Mutating a minibinder against a bacterial HAD family hydrolase

The target is a bacterial HAD family hydrolase: MGYTEQVREFTKACNDELPATPQEMTTEGIAFIRKMVNDEMDELEESKNVTEQADALVDAIYYICDFAVRNGINLDPLFDIVHGANMQKVVDGKVIRRDDGKILKPEGWQDPAPKLNAETARQQNEGSFKA

The starting minibinder is: QPPRPPRRERFLLIQEVGRRALVLVKRLQRESGNPTGLSDADAEAVIEFIKAFMRRHALAKPGDDVDEVARQIYGYHFPSLMQ

Modelled complex:
Amino acid sequence: MGYTEQVREFTKACNDELPATPQEMTTEGIAFIRKMVNDEMDELEESKNVTEQADALVDAIYYICDFAVRNGINLDPLFDIVHGANMQKVVDGKVIRRDDGKILKPEGWQDPAPKLNAETARQQNEGSFKA
Amino acid sequence: QPPRPPRRERFLLIQEVGRRALVLVKRLQRESGNPTGLSDADAEAVIEFIKAFMRRHALAKPGDDVDEVARQIYGYHFPSLMQ
């Protein structure tokens, strides 16, 4: 169970109505999540040990997932798509670099944008989360 | 003035204000016969409810504009009512 599904489990227990499919975020909602994540970054900066630092990072992730849930977006399969694209650049546990130092895209590397578009469309048509 | 709650309690209070505001939204929608929206006046009533909740629970940081943050919370919880 990915982070978005875990957070939804809690958010659903707190609230009776959540979107079943993706919807566009509001300017006000975006401002609020920015404020909340910035608050967690302030806590991170003020943290005195690795445990407090890790806690601040987790809380920021938790807020981001909550915002996604409230807009009917499941980040879990989207994250897998981005991760898969990044891992295509990894051969024998290392990235391959060009002479200019940039990471080489191997033959057959696929830009994640089409898969991201397909997954958001699937969520729109079939629902973002299991019932 | 009550002390600002710890950050984990603040997260729970953000969830709770959304839950209570939804009860108010549903009542206003029923009373107006508009099951999918709110008039501007009714939306302002929900925002005022959120502001009162914020003051009671000290949810604002020093320097926050409480009205502005309440509108942000409204748009966070009710994006479909914004458009």
């Amino acid at each position: 169970m990915g982070y978005t599904e875990q957070v939804r489990e809690f958010t659903k227990a707190c609230n009776d109505e959540l979107p079943a499919t993706p919807q566009e975020m509001t300017t006000e909602g975006i401002a609020f999540i920015r404020k909340m994540v910035n608050d967690e970054m302030d806590e991170l900066e003020e943290s005195k040990n690795v445990t407090e630092q890790a806690d601040a990072l987790v809380d920021a992730i938790y807020y981001i997932c909550d915002f996604a849930v409230r807009n009917g977006i499941n980040l879990d399969p989207l994250f897998d798509i981005v991760h898969g694209a990044n891992m295509q650049k990894v051969v024998d546990g290392k990235v391959i670099r060009r002479d200019d130092g940039k990471i080489l895209k191997p033959e057959g590397w696929q830009d994640p944008a089409p898969k991201l578009n397909a997954e958001t469309a699937r969520q729109q048509n079939e629902g973002s989360f299991k019932a | 003035q009550p002390p600002r709650p710890p950050r984990r309690e603040r997260f729970l209070l953000i969830q709770e204000v959304g839950r209570r505001a939804l009860v108010l939204v549903k009542r206003l929608q029923r009373e107006s016969g508009n099951p999918t929206g709110l008039s501007d006046a009714d939306a302002e009533a929900v925002i005022e409810f959120i502001k009162a909740f914020m003051r009671r629970h000290a949810l604002a940081k020093p320097g926050d504009d409480v009205d502005e943050v309440a509108r942000q919370i409204y748009g966070y919880h009710f994006p479909s009512l914004m458009q």

All structures and binding outcomes here are computed, and none has been measured.

We begin with F11→H + D64→E. Binder F11, in helix 1, rests against target F10, Y62, Y63 and D66, and loop residue D64 forms a salt bridge with target K35. The pair is predicted to be tolerated, with no gain, so the starting design remains the parent for further mutations. H11 touches target Y63 and hydrogen-bonds to E40, perhaps offsetting lost aromatic packing, while E64 preserves the bridge.

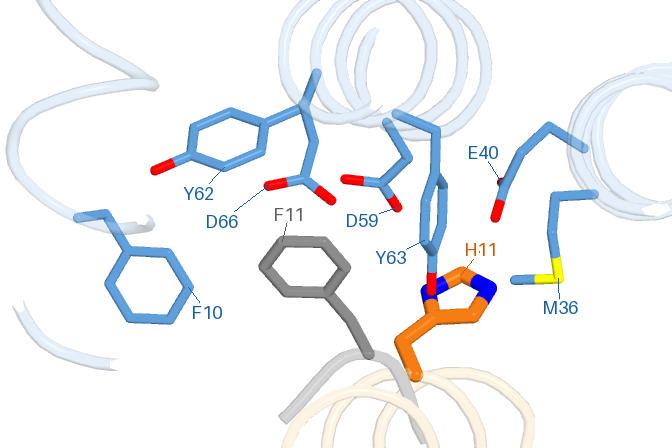
F11→H, with the old side chain gray, the new one orange, and target residues including F10, E40, Y62 and Y63 blue. Here and below, any dashes link polar atoms that lie close in one sampled model; the text counts only contacts that most of the models share.

Next, D64→Q + P79→Q alters two loop residues, the partner of target K35 and a proline lying against target Q23. The modelled interaction gets weaker, and both are dropped. The binder cannot be placed reliably; a lost charge or a looser loop could be responsible.

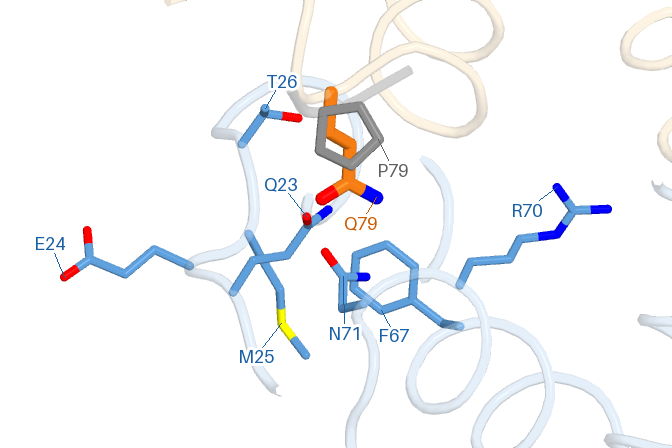
P79→Q near target Q23, T26 and N71.

In A45→R + G75→A, the helix 2 alanine has no lasting target contact, while the backbone of G75, in helix 3, hydrogen-bonds to target T26. The variant scores level with the parent, which stays. R45 finds no steady partner, and A75 trades the hydrogen bond for packing against target E28, apparently an even exchange.

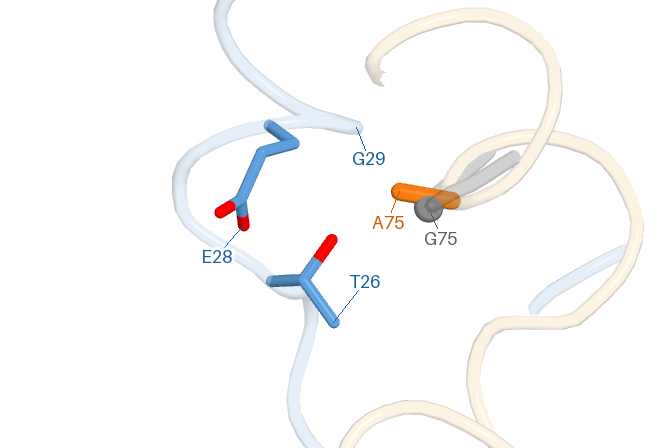
G75→A beside target T26, E28 and G29.

P2→R + G75→A pairs the same mutation beside target T26 with one at a loop proline lacking stable contacts. Again the prediction hardly moves, and neither is kept. A75 meets target E28 as before and R2 stays unengaged, suggesting that position 75 has room for a methyl group.

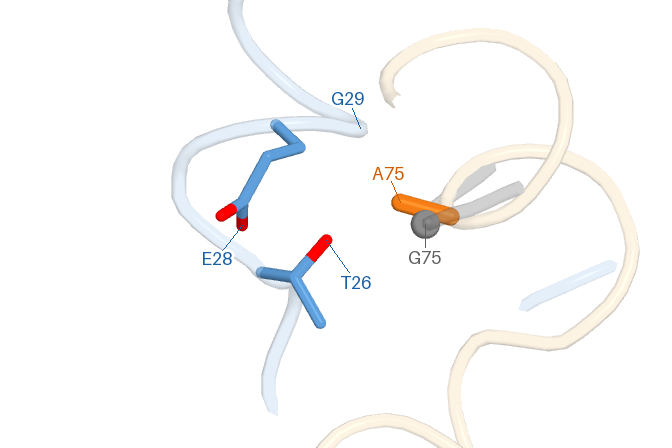
G75→A in this second pairing, with target T26, E28 and G29.

K61→D + S80→Y reverses a loop charge that pairs with target D39 and D42, and enlarges a loop serine grazing target Q23. This is a predicted gain and becomes the parent. D61 now bridges to target K35, though it lies near the like-charged D39, and Y80 only brushes target E17 and Q23. The new bridge is a plausible cause, but neither mutation is tested alone.

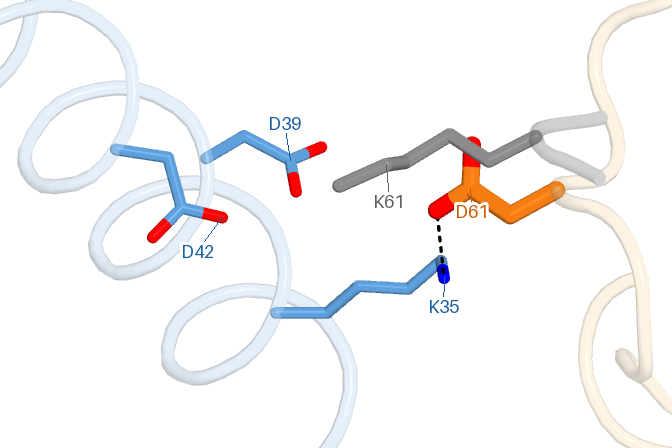
K61→D among target K35, D39 and D42.

The next step is R19→I + I73→L. R19, in helix 1, just reaches target C14, and I73, in helix 3, leans on target F32. The variant scores below the parent and is set aside. I19 packs against C14 and L73 still meets F32, so the contacts leave the loss unexplained.

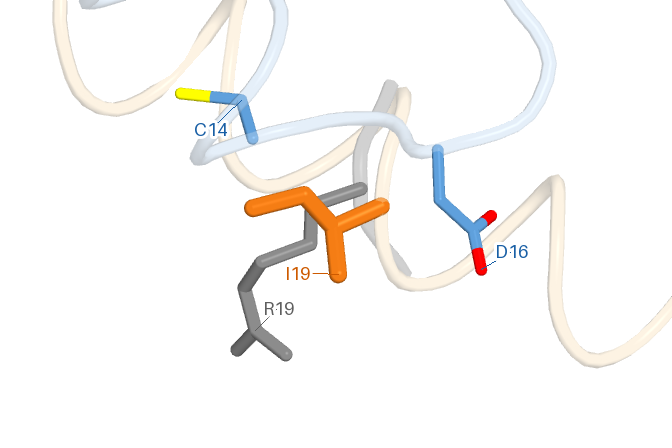
R19→I beside target C14 and D16.

R19→I + Q72→M repeats the mutation near target C14 and replaces a helix 3 glutamine lying across target E28, A31 and F32. A predicted loss follows, leaving the parent in place. M72 no longer touches E28, and binder L22 loses target E17. R19→I is common to both steps, making it a suspect, perhaps because it removes positive charge near the target's acidic loop.

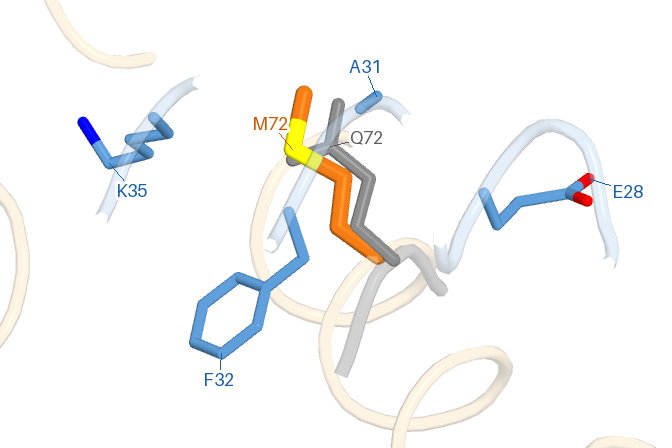
Q72→M with target E28, A31, F32 and K35.

F11→L + M82→L changes the ring seated against target F10, Y62 and Y63, and a loop methionine resting on target T26 and E28. It is predicted to be severely damaging and is discarded. No dependable binding arrangement emerges. Leucine may be a poor substitute for the flat ring, the flexible methionine, or both.

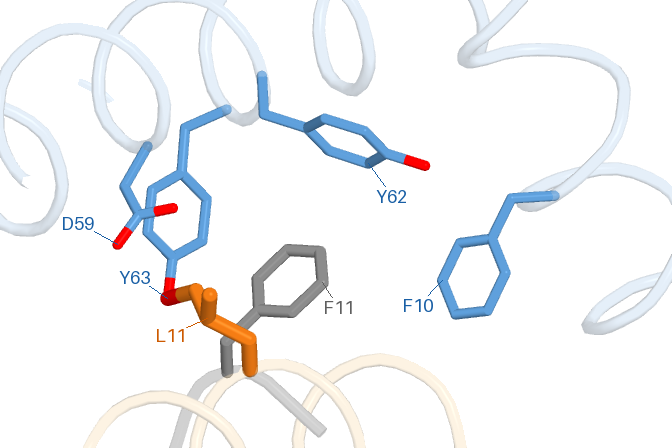
F11→L among target F10, D59, Y62 and Y63.

In H77→L + Y80→S, the helix 3 histidine hydrogen-bonds to target R70, and the tyrosine skims target E17 and Q23. The modelled interaction gets stronger, giving a new parent. L77 packs against R70 and hydrogen-bonds to it through the backbone, while the restored S80 bonds to Q23. Binder K26 also gains a bridge to target D16, and binder P79 meets target N71. Together the mutations may seat this end of the binder more closely.

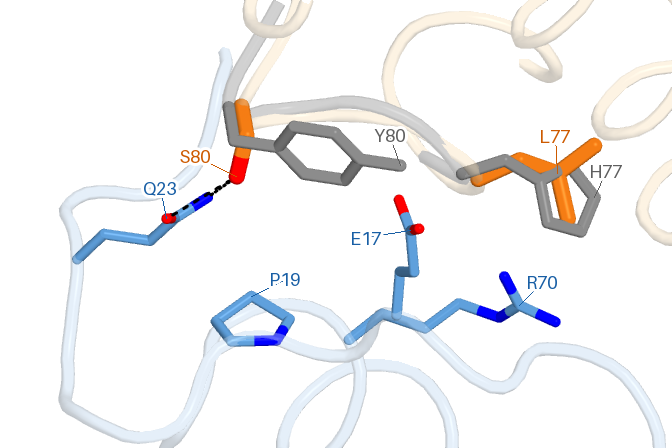
H77→L + Y80→S with target E17, P19, Q23 and R70.

D61→A + G75→D removes an acid paired with target K35 and adds one at the glycine bonded to target T26. The variant scores far below the parent and is not kept. Its placement is uncertain, but losing the bridge or pushing a carboxylate toward target E28 could each be costly.

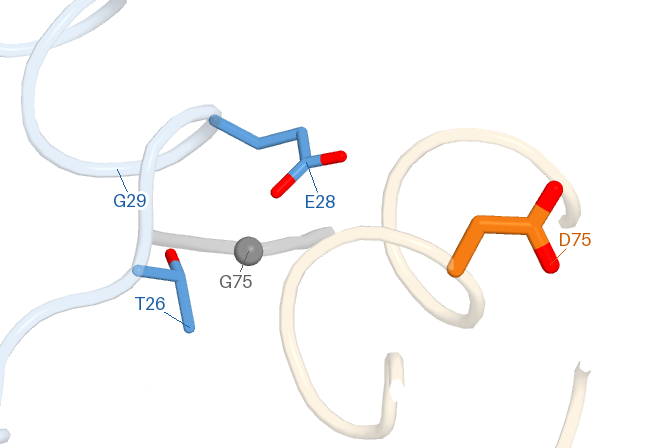
G75→D laid onto the parent's pose, near target T26, E28 and G29.

L77→H + M82→L returns histidine to the position against target R70 and replaces the methionine on target T26 and E28. The predicted loss is large, and the parent stands. H77 hydrogen-bonds to R70 without the packing, L82 keeps methionine's partners, and binder R10, K26 and S80 lose polar links to target D39, D16 and Q23, respectively. Both mutations may contribute, since L77 arrived with a gain and L82 has already accompanied a large loss.

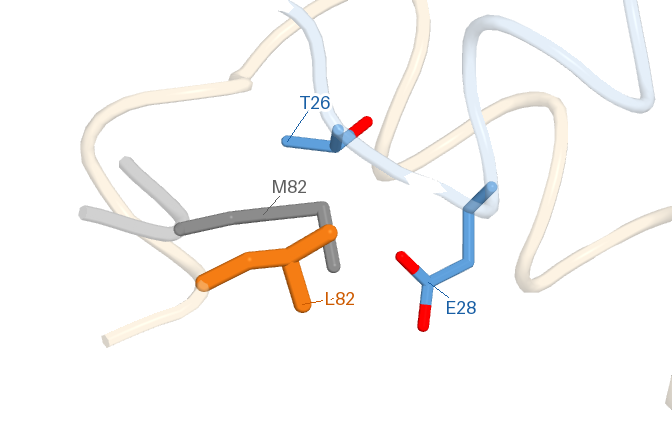
M82→L against target T26 and E28.

Within helix 1, I14→P + L22→M changes an isoleucine touching target F32 and a leucine at the edge of target N15 and D16. The modelled interaction gets much weaker, and the pair is dropped. P14 still meets F32, but M22 has no stable partner. Binder F11 shifts from target F10 and D66 toward D59, and binder Q15 loses its bond to target R70. Proline probably distorts the helix that positions them.

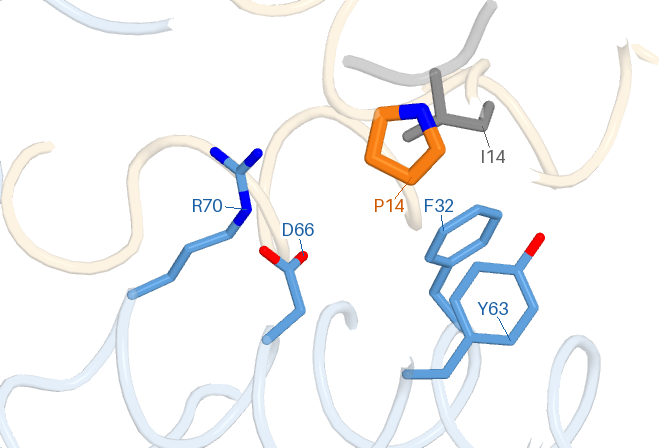
I14→P with target F32, Y63, D66 and R70.

F11→A + I73→A trims the ring contacting target F10, Y62, Y63 and D66, and the isoleucine on target F32. This is predicted to be highly damaging and goes no further. The model settles on no trustworthy complex, probably because so much hydrophobic surface is gone.

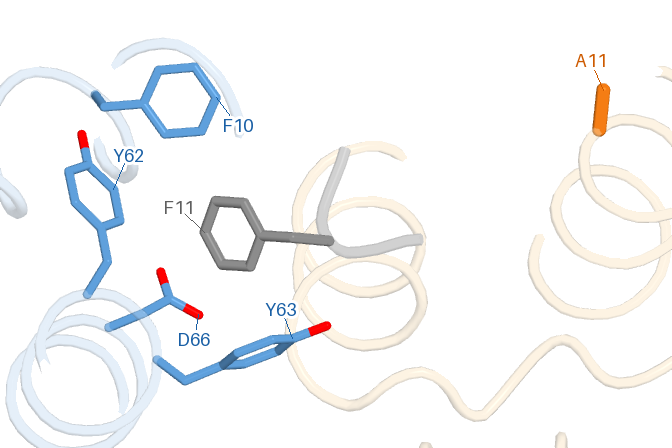
F11→A laid onto the parent's pose, among target F10, Y62, Y63 and D66.

R7→A + R56→D replaces two arginines. R7, in helix 1, packs and forms a salt bridge with target E43, while R56, in helix 2, has no regular target partner. The step is predicted to be advantageous, and both mutations carry forward. A7 nestles against target D39, E40 and E43, with a backbone hydrogen bond to E43. Binder R8 gains a backbone hydrogen bond with target Y63, and binder Y76 reaches target I33. The smaller side chain may let helix 1 sit closer, though D56 could also contribute.

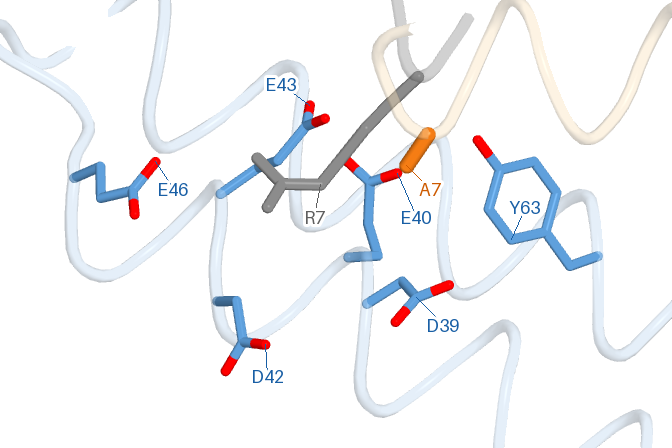
R7→A near target D39, E40, E43 and Y63.

With D64→S + L77→R, we change the aspartate bridging to target K35 and the leucine whose backbone bonds to target R70. The result scores well below the parent, which is retained. S64 disengages, and binder A7 loses target D39 and E40. R77 bridges to target D16 but lies against the positive R70, so repulsion may compound the lost K35 bridge.

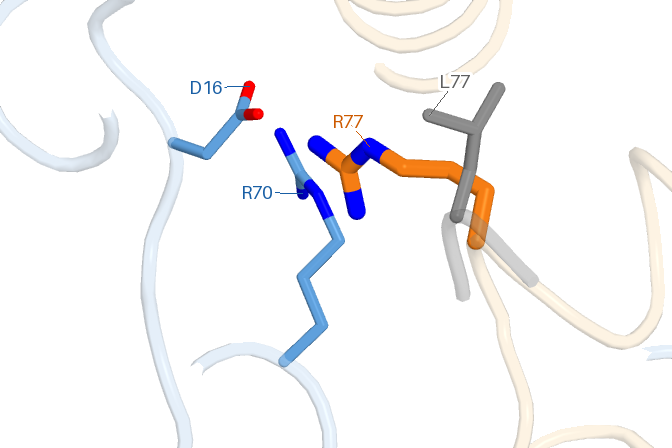
L77→R with target D16 and R70.

Q72→Y + L77→E alters the glutamine on target E28, A31 and F32, along with the same leucine beside target R70. It brings a large predicted loss and is not adopted. Y72 keeps those neighbors and E77 forms a salt bridge with R70, yet binder A7 loses target D39 and E40, and binder R8 its bond to target Y63. Accommodating these helix 3 mutations may unseat helix 1.

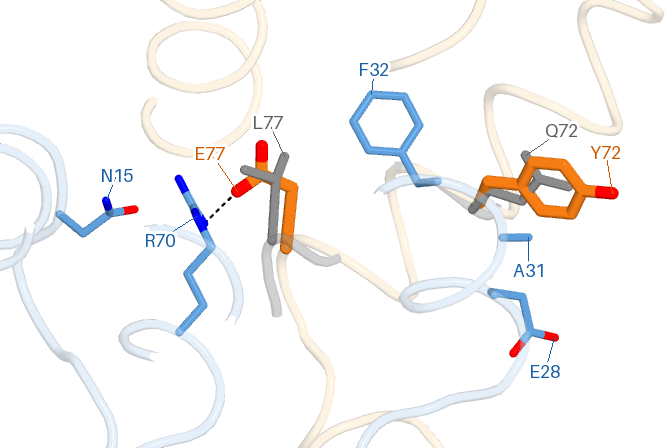
Q72→Y + L77→E with target E28, A31, F32 and R70.

The best design carries R7→A + R56→D + K61→D + H77→L and scores far above the start, with a confidently predicted interface: QPPRPPARERFLLIQEVGRRALVLVKRLQRESGNPTGLSDADAEAVIEFIKAFMRDHALADPGDDVDEVARQIYGYLFPSLMQ

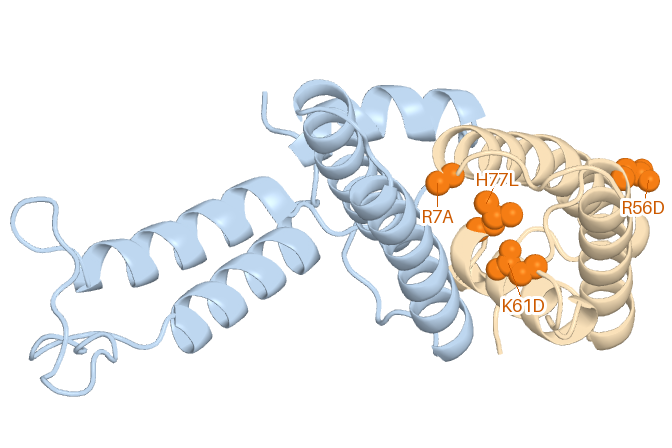
The whole final complex, with the target pale blue, the binder pale orange, and side chains that differ from the start as orange spheres.

The predictions favor a hydrophobic center supplied by helices 1 and 3. Binder F11 sits among target F10, M36, Y62 and Y63, while binder I14, Q72, I73 and Y76 gather around target F32. Position 11 seems to need a ring, since histidine is tolerated whereas variants containing leucine or alanine fare badly. Polar contacts surround this center: binder Q15 bonds to target D66 and R70, binder R4, R8, R10 and K26 meet target acids, and binder acids at 61 and 64 pair with target K35. The favored combinations also have a small residue at 7, glycine or alanine at 75, leucine at 77 and methionine at 82.

The predictions argue against proline within helix 1, neutralizing the acids at 61 or 64, charge at 75 or 77, isoleucine at 19, and methionine or tyrosine at 72. Because every step changes a pair of residues, each of these single-position preferences remains an inference.